The target is the carboxypeptidase inhibitor from Rhipicephalus bursa.

Target sequence: NECVSKGFGCLPQSDCPQEARLSYGGCSTVCCDLSKLTGCKGKGGECNPLDRQCKELQAESASCGKGQKCCVWLH

Starting minibinder: SARVYAEVAAEMAKKYPEYKGHLLQFGALFEHLGEEIVKAGGDPAKVRELARALKRRLQRRYEGVDSRFLDDLLRRFVERFIASQ

Predicted structure:
């Protein structure tokens, strides 16, 4: 698709902040400039509730806000 | 496993320049894969299962990523990581 061919990524809207969103086509999600992502999402992680069993990327959990932690691998 | 991934990612970025951004995001996942390979003692069946699980996770999170790119990336990483052990 156009987005990926241009070197960007198709990500869920919740994983792509507004300032990183691009208008290139081909995504059913949103086209995202991956180089603009920081924190947990910029390291490929996903913010989850604290009680979720997962492999935590502890250095990035603060970027998830209260009540969440950065998970790189779910159990 | 960070050094192995960095070397493999550099090779993949040359072959698939459009995936450079994705490759930068995958580092922590591949470091974890390396940890799991060590725990499995390099058992080929367990390693294949782990690689398949990571491939499915990446395809689920990143829409439109070419399966050939992921297969090539995983193959290079697994082969190189096991050889480094």
């Amino acid at each position: 698709n156009e987005c990926v061919s241009k070197g960007f990524g198709c990500l869920p809207q919740s994983d792509c902040p507004q300032e990183a969103r691009l208008s290139y086509g081909g995504c059913s999600t949103v086209c995202c400039d991956l180089s603009k992502l920081t924190g947990c999402k910029g390291k490929g992680g996903e913010c989850n509730p604290l009680d979720r069993q997962c492999k935590e990327l502890q250095a990035e959990s603060a970027s998830c806000g209260k009540g969440q932690k950065c998970c790189v691998w779910l159990h | 496993s960070a050094r192995v991934y960095a070397e493999v990612a550099a090779e993949m970025a040359k072959k698939y320049p459009e995936y450079k951004g994705h490759l930068l995001q995958f580092g922590a996942l591949f470091e974890h894969l390396g940890e799991e390979i060590v725990k499995a003692g390099g058992d080929p069946a367990k390693v294949r299962e782990l690689a398949r699980a990571l491939k499915r996770r990446l395809q689920r999170r990143y829409e439109g990523v070419d399966s050939r790119f992921l297969d090539d990336l995983l193959r290079r990483f697994v082969e190189r990581f096991i050889a480094s052990q």

All structures here are computed, so every effect on binding is a prediction rather than a measurement.

## Candidate 1: H22F

Problem: What does H22F, in the binder's second helix, do to the interface?

Solution: The modelled interface deteriorates, and the starting design remains the incumbent. Histidine rests against target L34, while phenylalanine touches both L34 and G9. The added contact brings no benefit, perhaps because this spot suits a smaller, more polar ring.

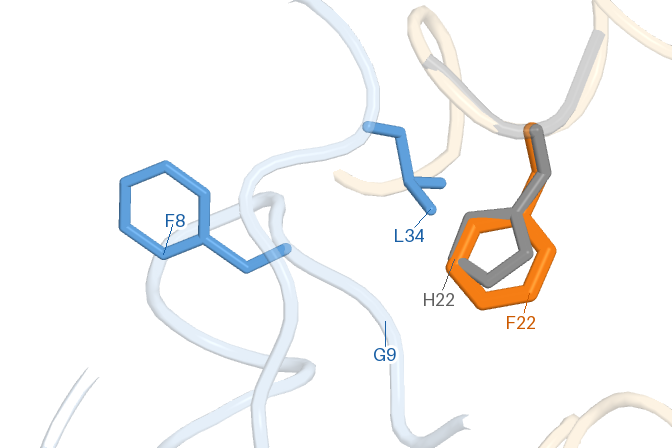
H22F near target F8, G9 and L34, with the old side chain gray, the new one orange and target residues blue. Only one of the repeated predictions is pictured each time, with dashes for its possible hydrogen bonds; the text follows the consensus of the predictions, so the two can differ.

## Candidate 2: G21I

Problem: Does adding a side chain to helix 2 with G21I make a difference?

Solution: The modelled interface holds level, so the mutation is dropped. Glycine only grazes target L34, whereas isoleucine settles against L34 and S35. Other contacts appear, including a salt bridge from binder R60 to target E46, but they add up to no clear gain.

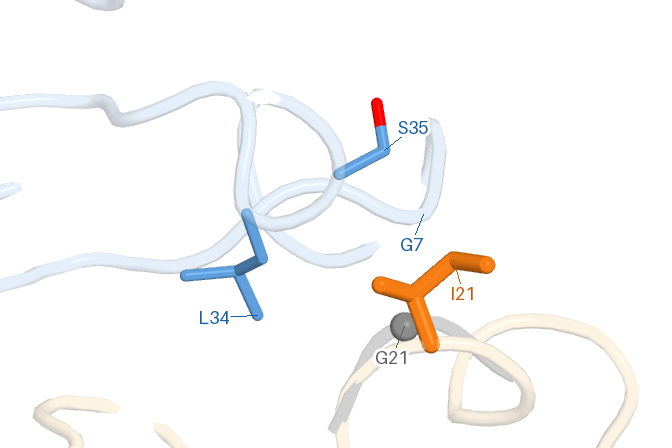
G21I beside target G7, L34 and S35.

## Candidate 3: E35D/E63S

Problem: What happens when E35D/E63S shortens two binder glutamates, one in helix 2 and one in a loop?

Solution: Little changes overall, and the incumbent stays. Aspartate loses the salt bridge to target K55, probably for lack of reach. Serine keeps the backbone pairing with target C10 and a hydrogen bond to T29, but gives up C27 and S28. New polar contacts from binder Q25 and R60 may offset these losses.

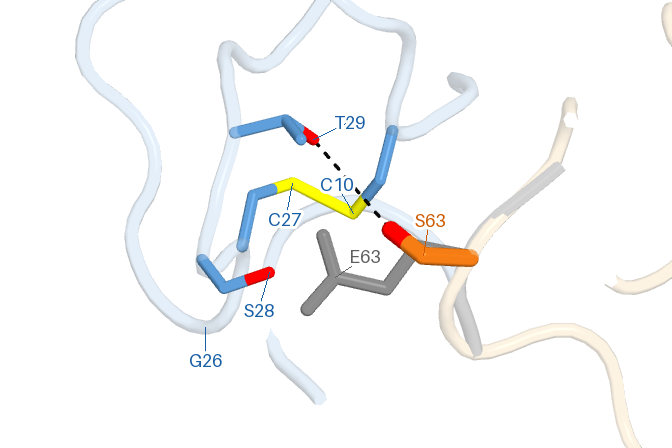
E63S with target C10 and G26 through T29.

## Candidate 4: L54F

Problem: How does L54F, an aromatic swap in helix 3, fare?

Solution: The modelled interface improves slightly, making this the incumbent. Both side chains lean on target W73, but binder L29 and A53 now touch it too. Phenylalanine's flat face may help gather a snugger hydrophobic cluster around the tryptophan.

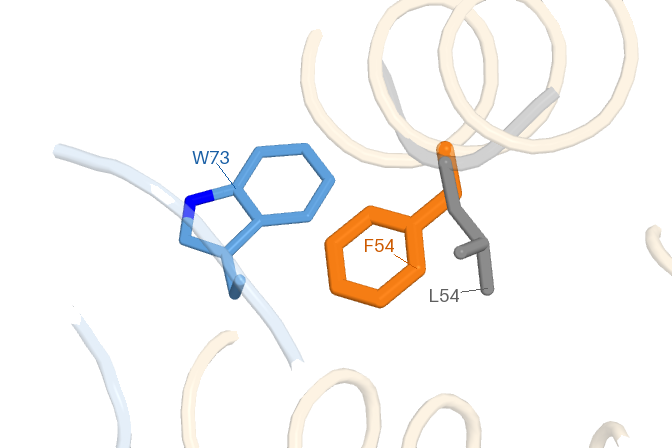
L54F next to target W73.

## Candidate 5: H32Y

Problem: With F54 in place, what comes of H32Y in helix 2?

Solution: This mutation improves the modelled interface and is carried forward. Tyrosine lies against target K55 and W73, as histidine does, while binder R57 loses a salt bridge to target E46. The contacts alone don't explain the gain, though the larger ring may cover the tryptophan and the lysine's hydrocarbon stem more fully.

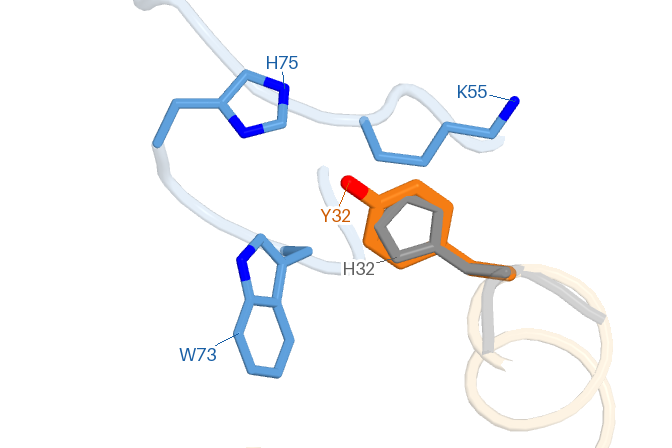
H32Y among target K55, W73 and H75.

## Candidate 6: E18S

Problem: Does removing a charge from a binder loop with E18S matter?

Solution: The modelled interface deteriorates, so glutamate stays. Either residue merely skims target V4, S5 and G7. Farther away, binder A53 and F54 lose target W73 and binder Q25 leaves target L34, while binder Y32 and L33 pick up target L74. Those shifts may be the cost, but their link to position 18 is unclear.

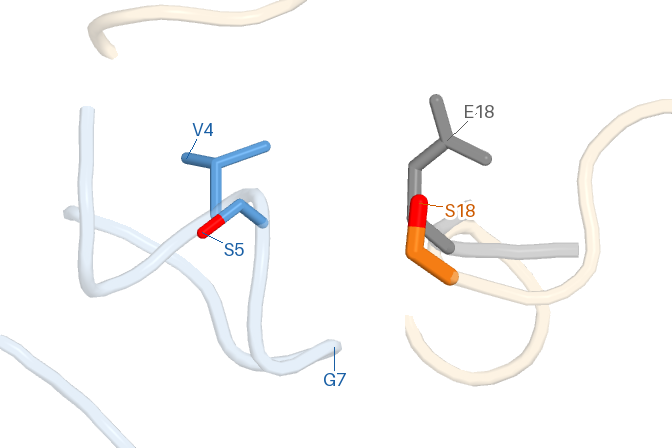
E18S near target V4, S5 and G7.

## Candidate 7: E63P

Problem: What follows when E63P puts proline in the loop after helix 3?

Solution: The result is a poorer modelled interface, and the incumbent stands. Glutamate pairs its backbone with target C10, nestles against C27 and hydrogen-bonds to S28 and T29. Proline only brushes C10, and binder R61 also loses its bonds to target G44 and G45. Since serine preserves the C10 pairing, proline's missing amide hydrogen or rigid backbone is a likely cause.

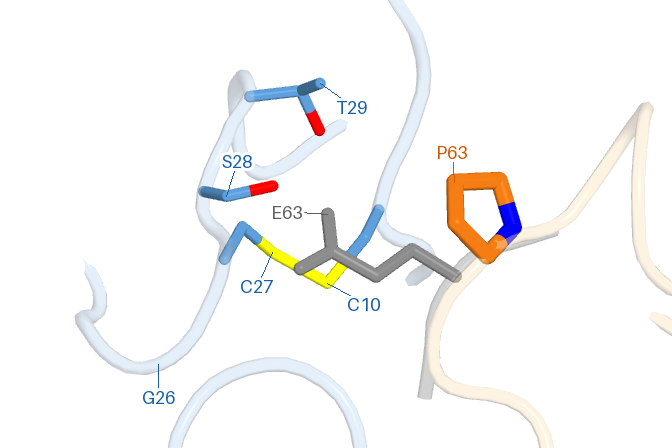
E63P facing target C10 and G26 through T29.

## Candidate 8: Y19W

Problem: How does the design respond to a larger loop aromatic, Y19W?

Solution: Its modelled interface deteriorates, and tyrosine is retained. Both rings contact target V4, but binder Y32, A53 and F54 all part from target W73. The bulkier ring may shift the binder's seating at a cost that new contacts from binder Q25 and Y32 cannot repay.

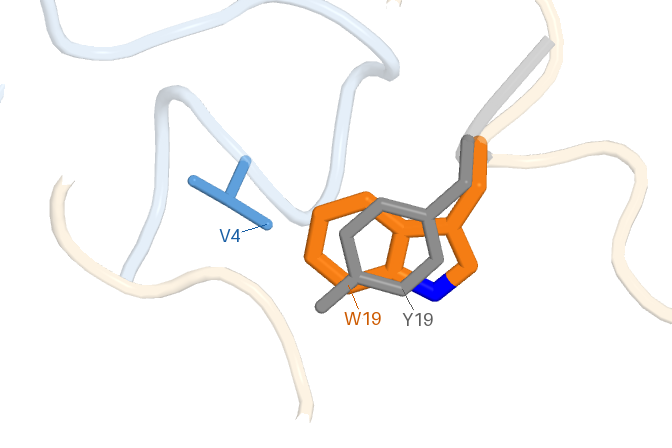
Y19W beside target V4.

## Candidate 9: G21L/L29K

Problem: What does G21L/L29K, a pair of mutations in helix 2, bring?

Solution: The modelled interface improves greatly, and both mutations join the incumbent. Where glycine hardly reaches target L34, leucine meets F8, L34 and S35, a largely hydrophobic patch. At binder position 29, lysine trades leucine's contact with target W73 for one with V72 and a hydrogen bond to the G44 backbone.

Lysine plausibly fits because its stem can lie along a nonpolar surface while its tip reaches a carbonyl. Binder R57 also gains a bond to the target L74 backbone. Neither mutation is tested alone, so the credit cannot be divided, and the neutral G21I warns that filling position 21 need not be enough.

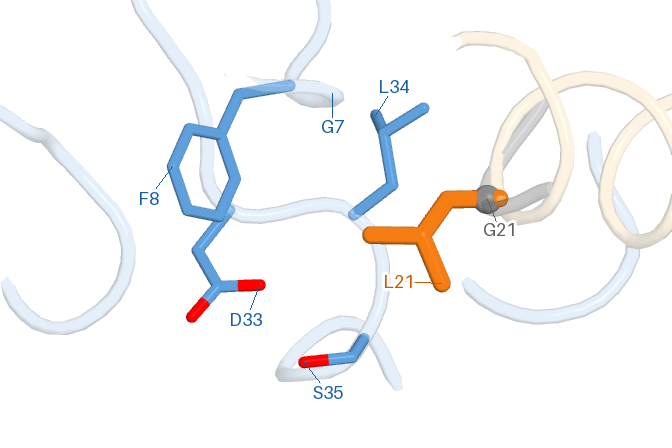
G21L with target G7, F8, D33, L34 and S35.

## Candidate 10: E18A/L24G

Problem: What is the effect of trimming a loop residue and a helix 2 residue with E18A/L24G?

Solution: The modelled interface is about as good as before, and neither mutation is kept. Alanine, like glutamate, stays at the fringe of target V4, S5 and G7. Binder L24 has no lasting target contact, and glycine scarcely meets target G42, so there seems little to lose at either site.

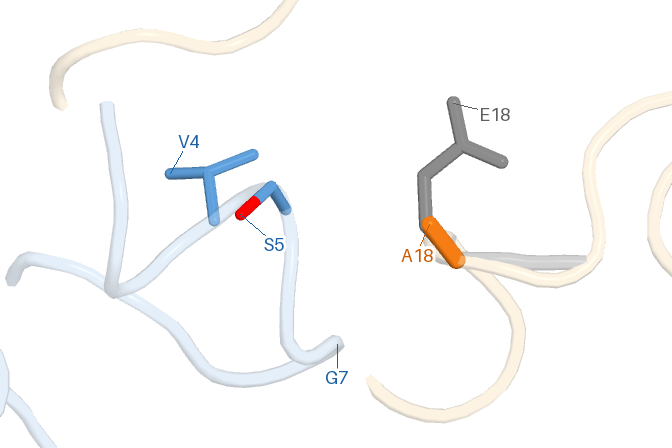
E18A near target V4, S5 and G7.

## Candidate 11: R57W

Problem: In helix 3, what happens when R57W exchanges a charge for a broad ring?

Solution: The modelled interface deteriorates sharply, so arginine stays. Arginine lies against target W73 and bonds to the L74 backbone. Tryptophan spreads over W73, L74 and H75 and bonds to the H75 backbone instead. Meanwhile binder F54 loses target W73, and binder R61 loses its bonds to target G44 and G45. The rigid ring seems to win local contacts at its neighbors' expense.

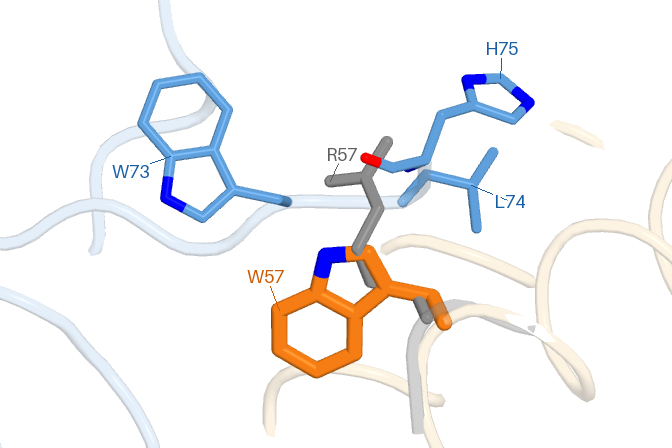
R57W alongside target W73, L74 and H75.

## Candidate 12: A2S

Problem: Does A2S, at the start of helix 1, change anything?

Solution: The modelled interface is essentially unchanged, as is the incumbent. Neither alanine nor serine makes a lasting contact with the target, which probably explains the indifference.

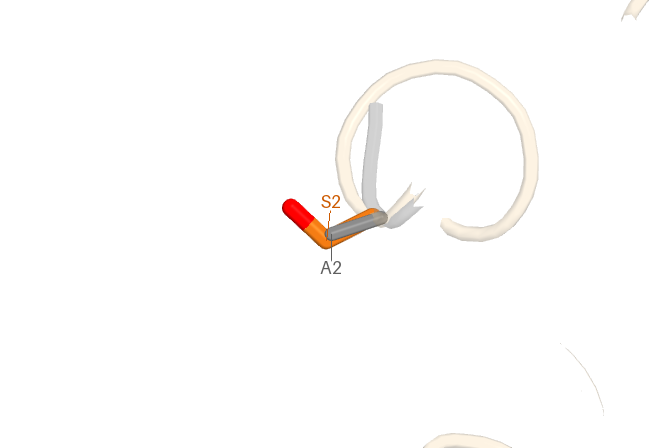
A2S, with no target residue close enough to draw.

## Candidate 13: G64H

Problem: What comes of replacing a loop glycine through G64H?

Solution: It is roughly a draw, and glycine remains. Glycine lightly touches target N1 and V4, while histidine rests on N1 and bonds to the G26 backbone. These gains may be cancelled as binder R57 loses its bond to target L74 and binder R61 leaves target E46.

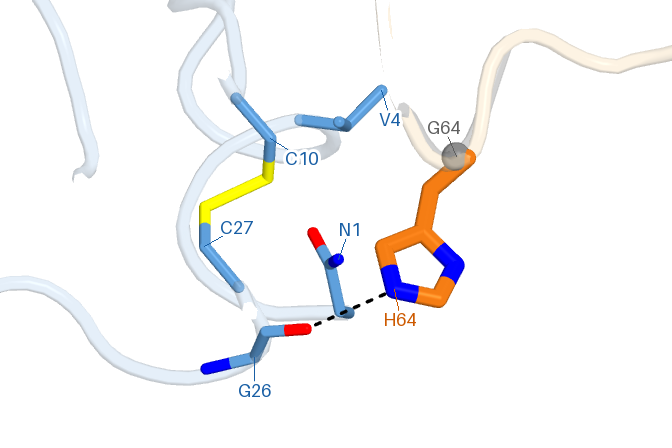
G64H among target N1, V4, C10, G26 and C27.

## Candidate 14: Q25F

Problem: How does Q25F, a polar-to-aromatic change in helix 2, turn out?

Solution: The modelled interface deteriorates, and the candidate is set aside. Glutamine touches target L34 and hydrogen-bonds to the K41 and G42 backbones. Phenylalanine contacts L11, L34, L37, G42 and G44, but its ring cannot make those bonds. Binder R61 also loses its bonds to target G44 and G45, and binder E63 its pairing with target C10. Hydrophobic coverage appears a poor substitute for this polar network.

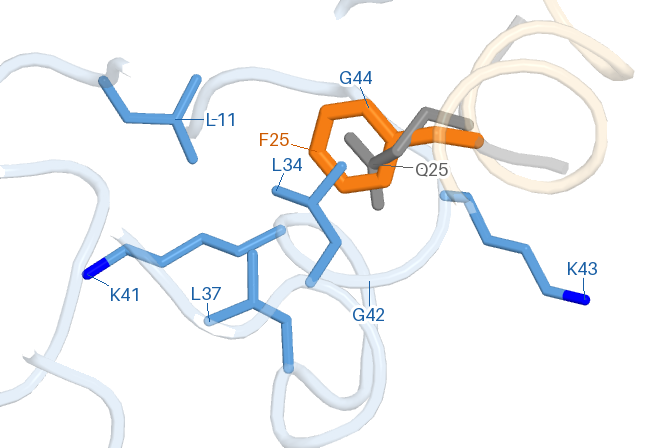
Q25F with target L11, L34, L37 and K41 through G44.

## Candidate 15: E18S

Problem: What does E18S do now that the binder carries L21 and K29?

Solution: This time the modelled interface holds steady, and the incumbent is kept. Contact with target V4, S5 and G7 remains faint, and the distant losses of candidate 6 do not recur. The mutation's effect seems to depend on the surrounding sequence.

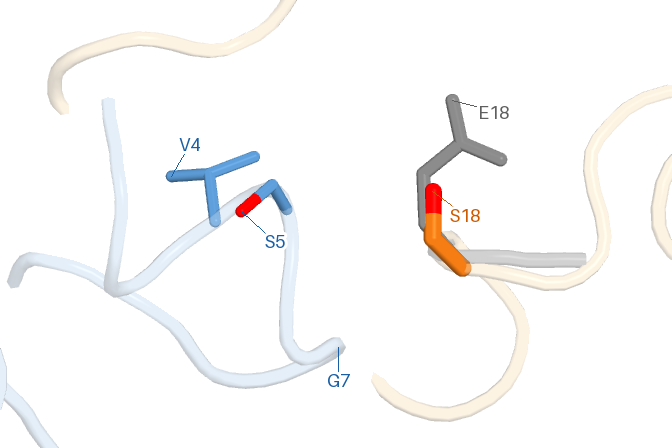
E18S beside target V4, S5 and G7.

## Candidate 16: E18S/F54L

Problem: What if that loop mutation comes with a reversion in helix 3, as E18S/F54L?

Solution: The modelled interface neither improves nor deteriorates appreciably, so the pair is not adopted. Position 18 stays peripheral, while leucine exchanges phenylalanine's contact with target W73 for contact and backbone pairing with L74. Binder Y32 likewise moves from target W73 to V72 and L74. This arrangement may compensate for hydrogen bonds lost by binder R57 and R61.

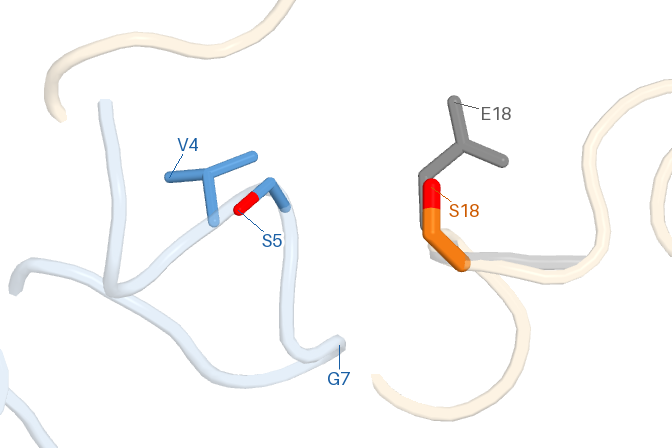
The E18S half of the pair, with target V4, S5 and G7.

## What this target wants

The best design carries G21L/L29K/H32Y/L54F. Its interface is modelled with confidence and is predicted to be far better than the starting one.

Final sequence: SARVYAEVAAEMAKKYPEYKLHLLQFGAKFEYLGEEIVKAGGDPAKVRELARAFKRRLQRRYEGVDSRFLDDLLRRFVERFIASQ

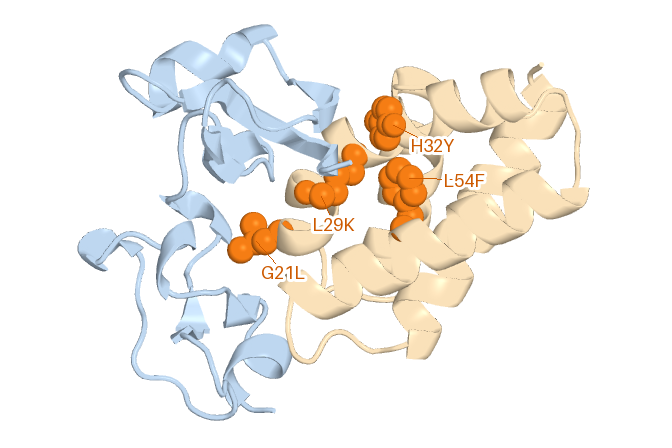
The final complex, with the target pale blue, the binder pale orange and side chains that differ from the start as orange spheres.

The predictions favor covering two nonpolar areas. Around target W73, they prefer tyrosine at binder position 32, arginine at 57 and, more weakly, phenylalanine at 54. Around target F8 and L34, they favor leucine at binder position 21, a gain seen together with lysine at 29 reaching target V72 and G44.

They also favor hydrogen bonds to the target's backbone, supplied by binder Q25, K29, R57 and R61, and by a residue at 63 able to pair with target C10. Binder positions 2, 18, 24 and 64 offer no gain in the variants tried, and the salt bridge from binder E35 may be dispensable.

The changes to avoid are proline at 63, tryptophan at 19 or 57, and phenylalanine at 22 or 25. Several of these rings touch more of the target yet give a poorer modelled interface, so weigh each new contact against what it displaces.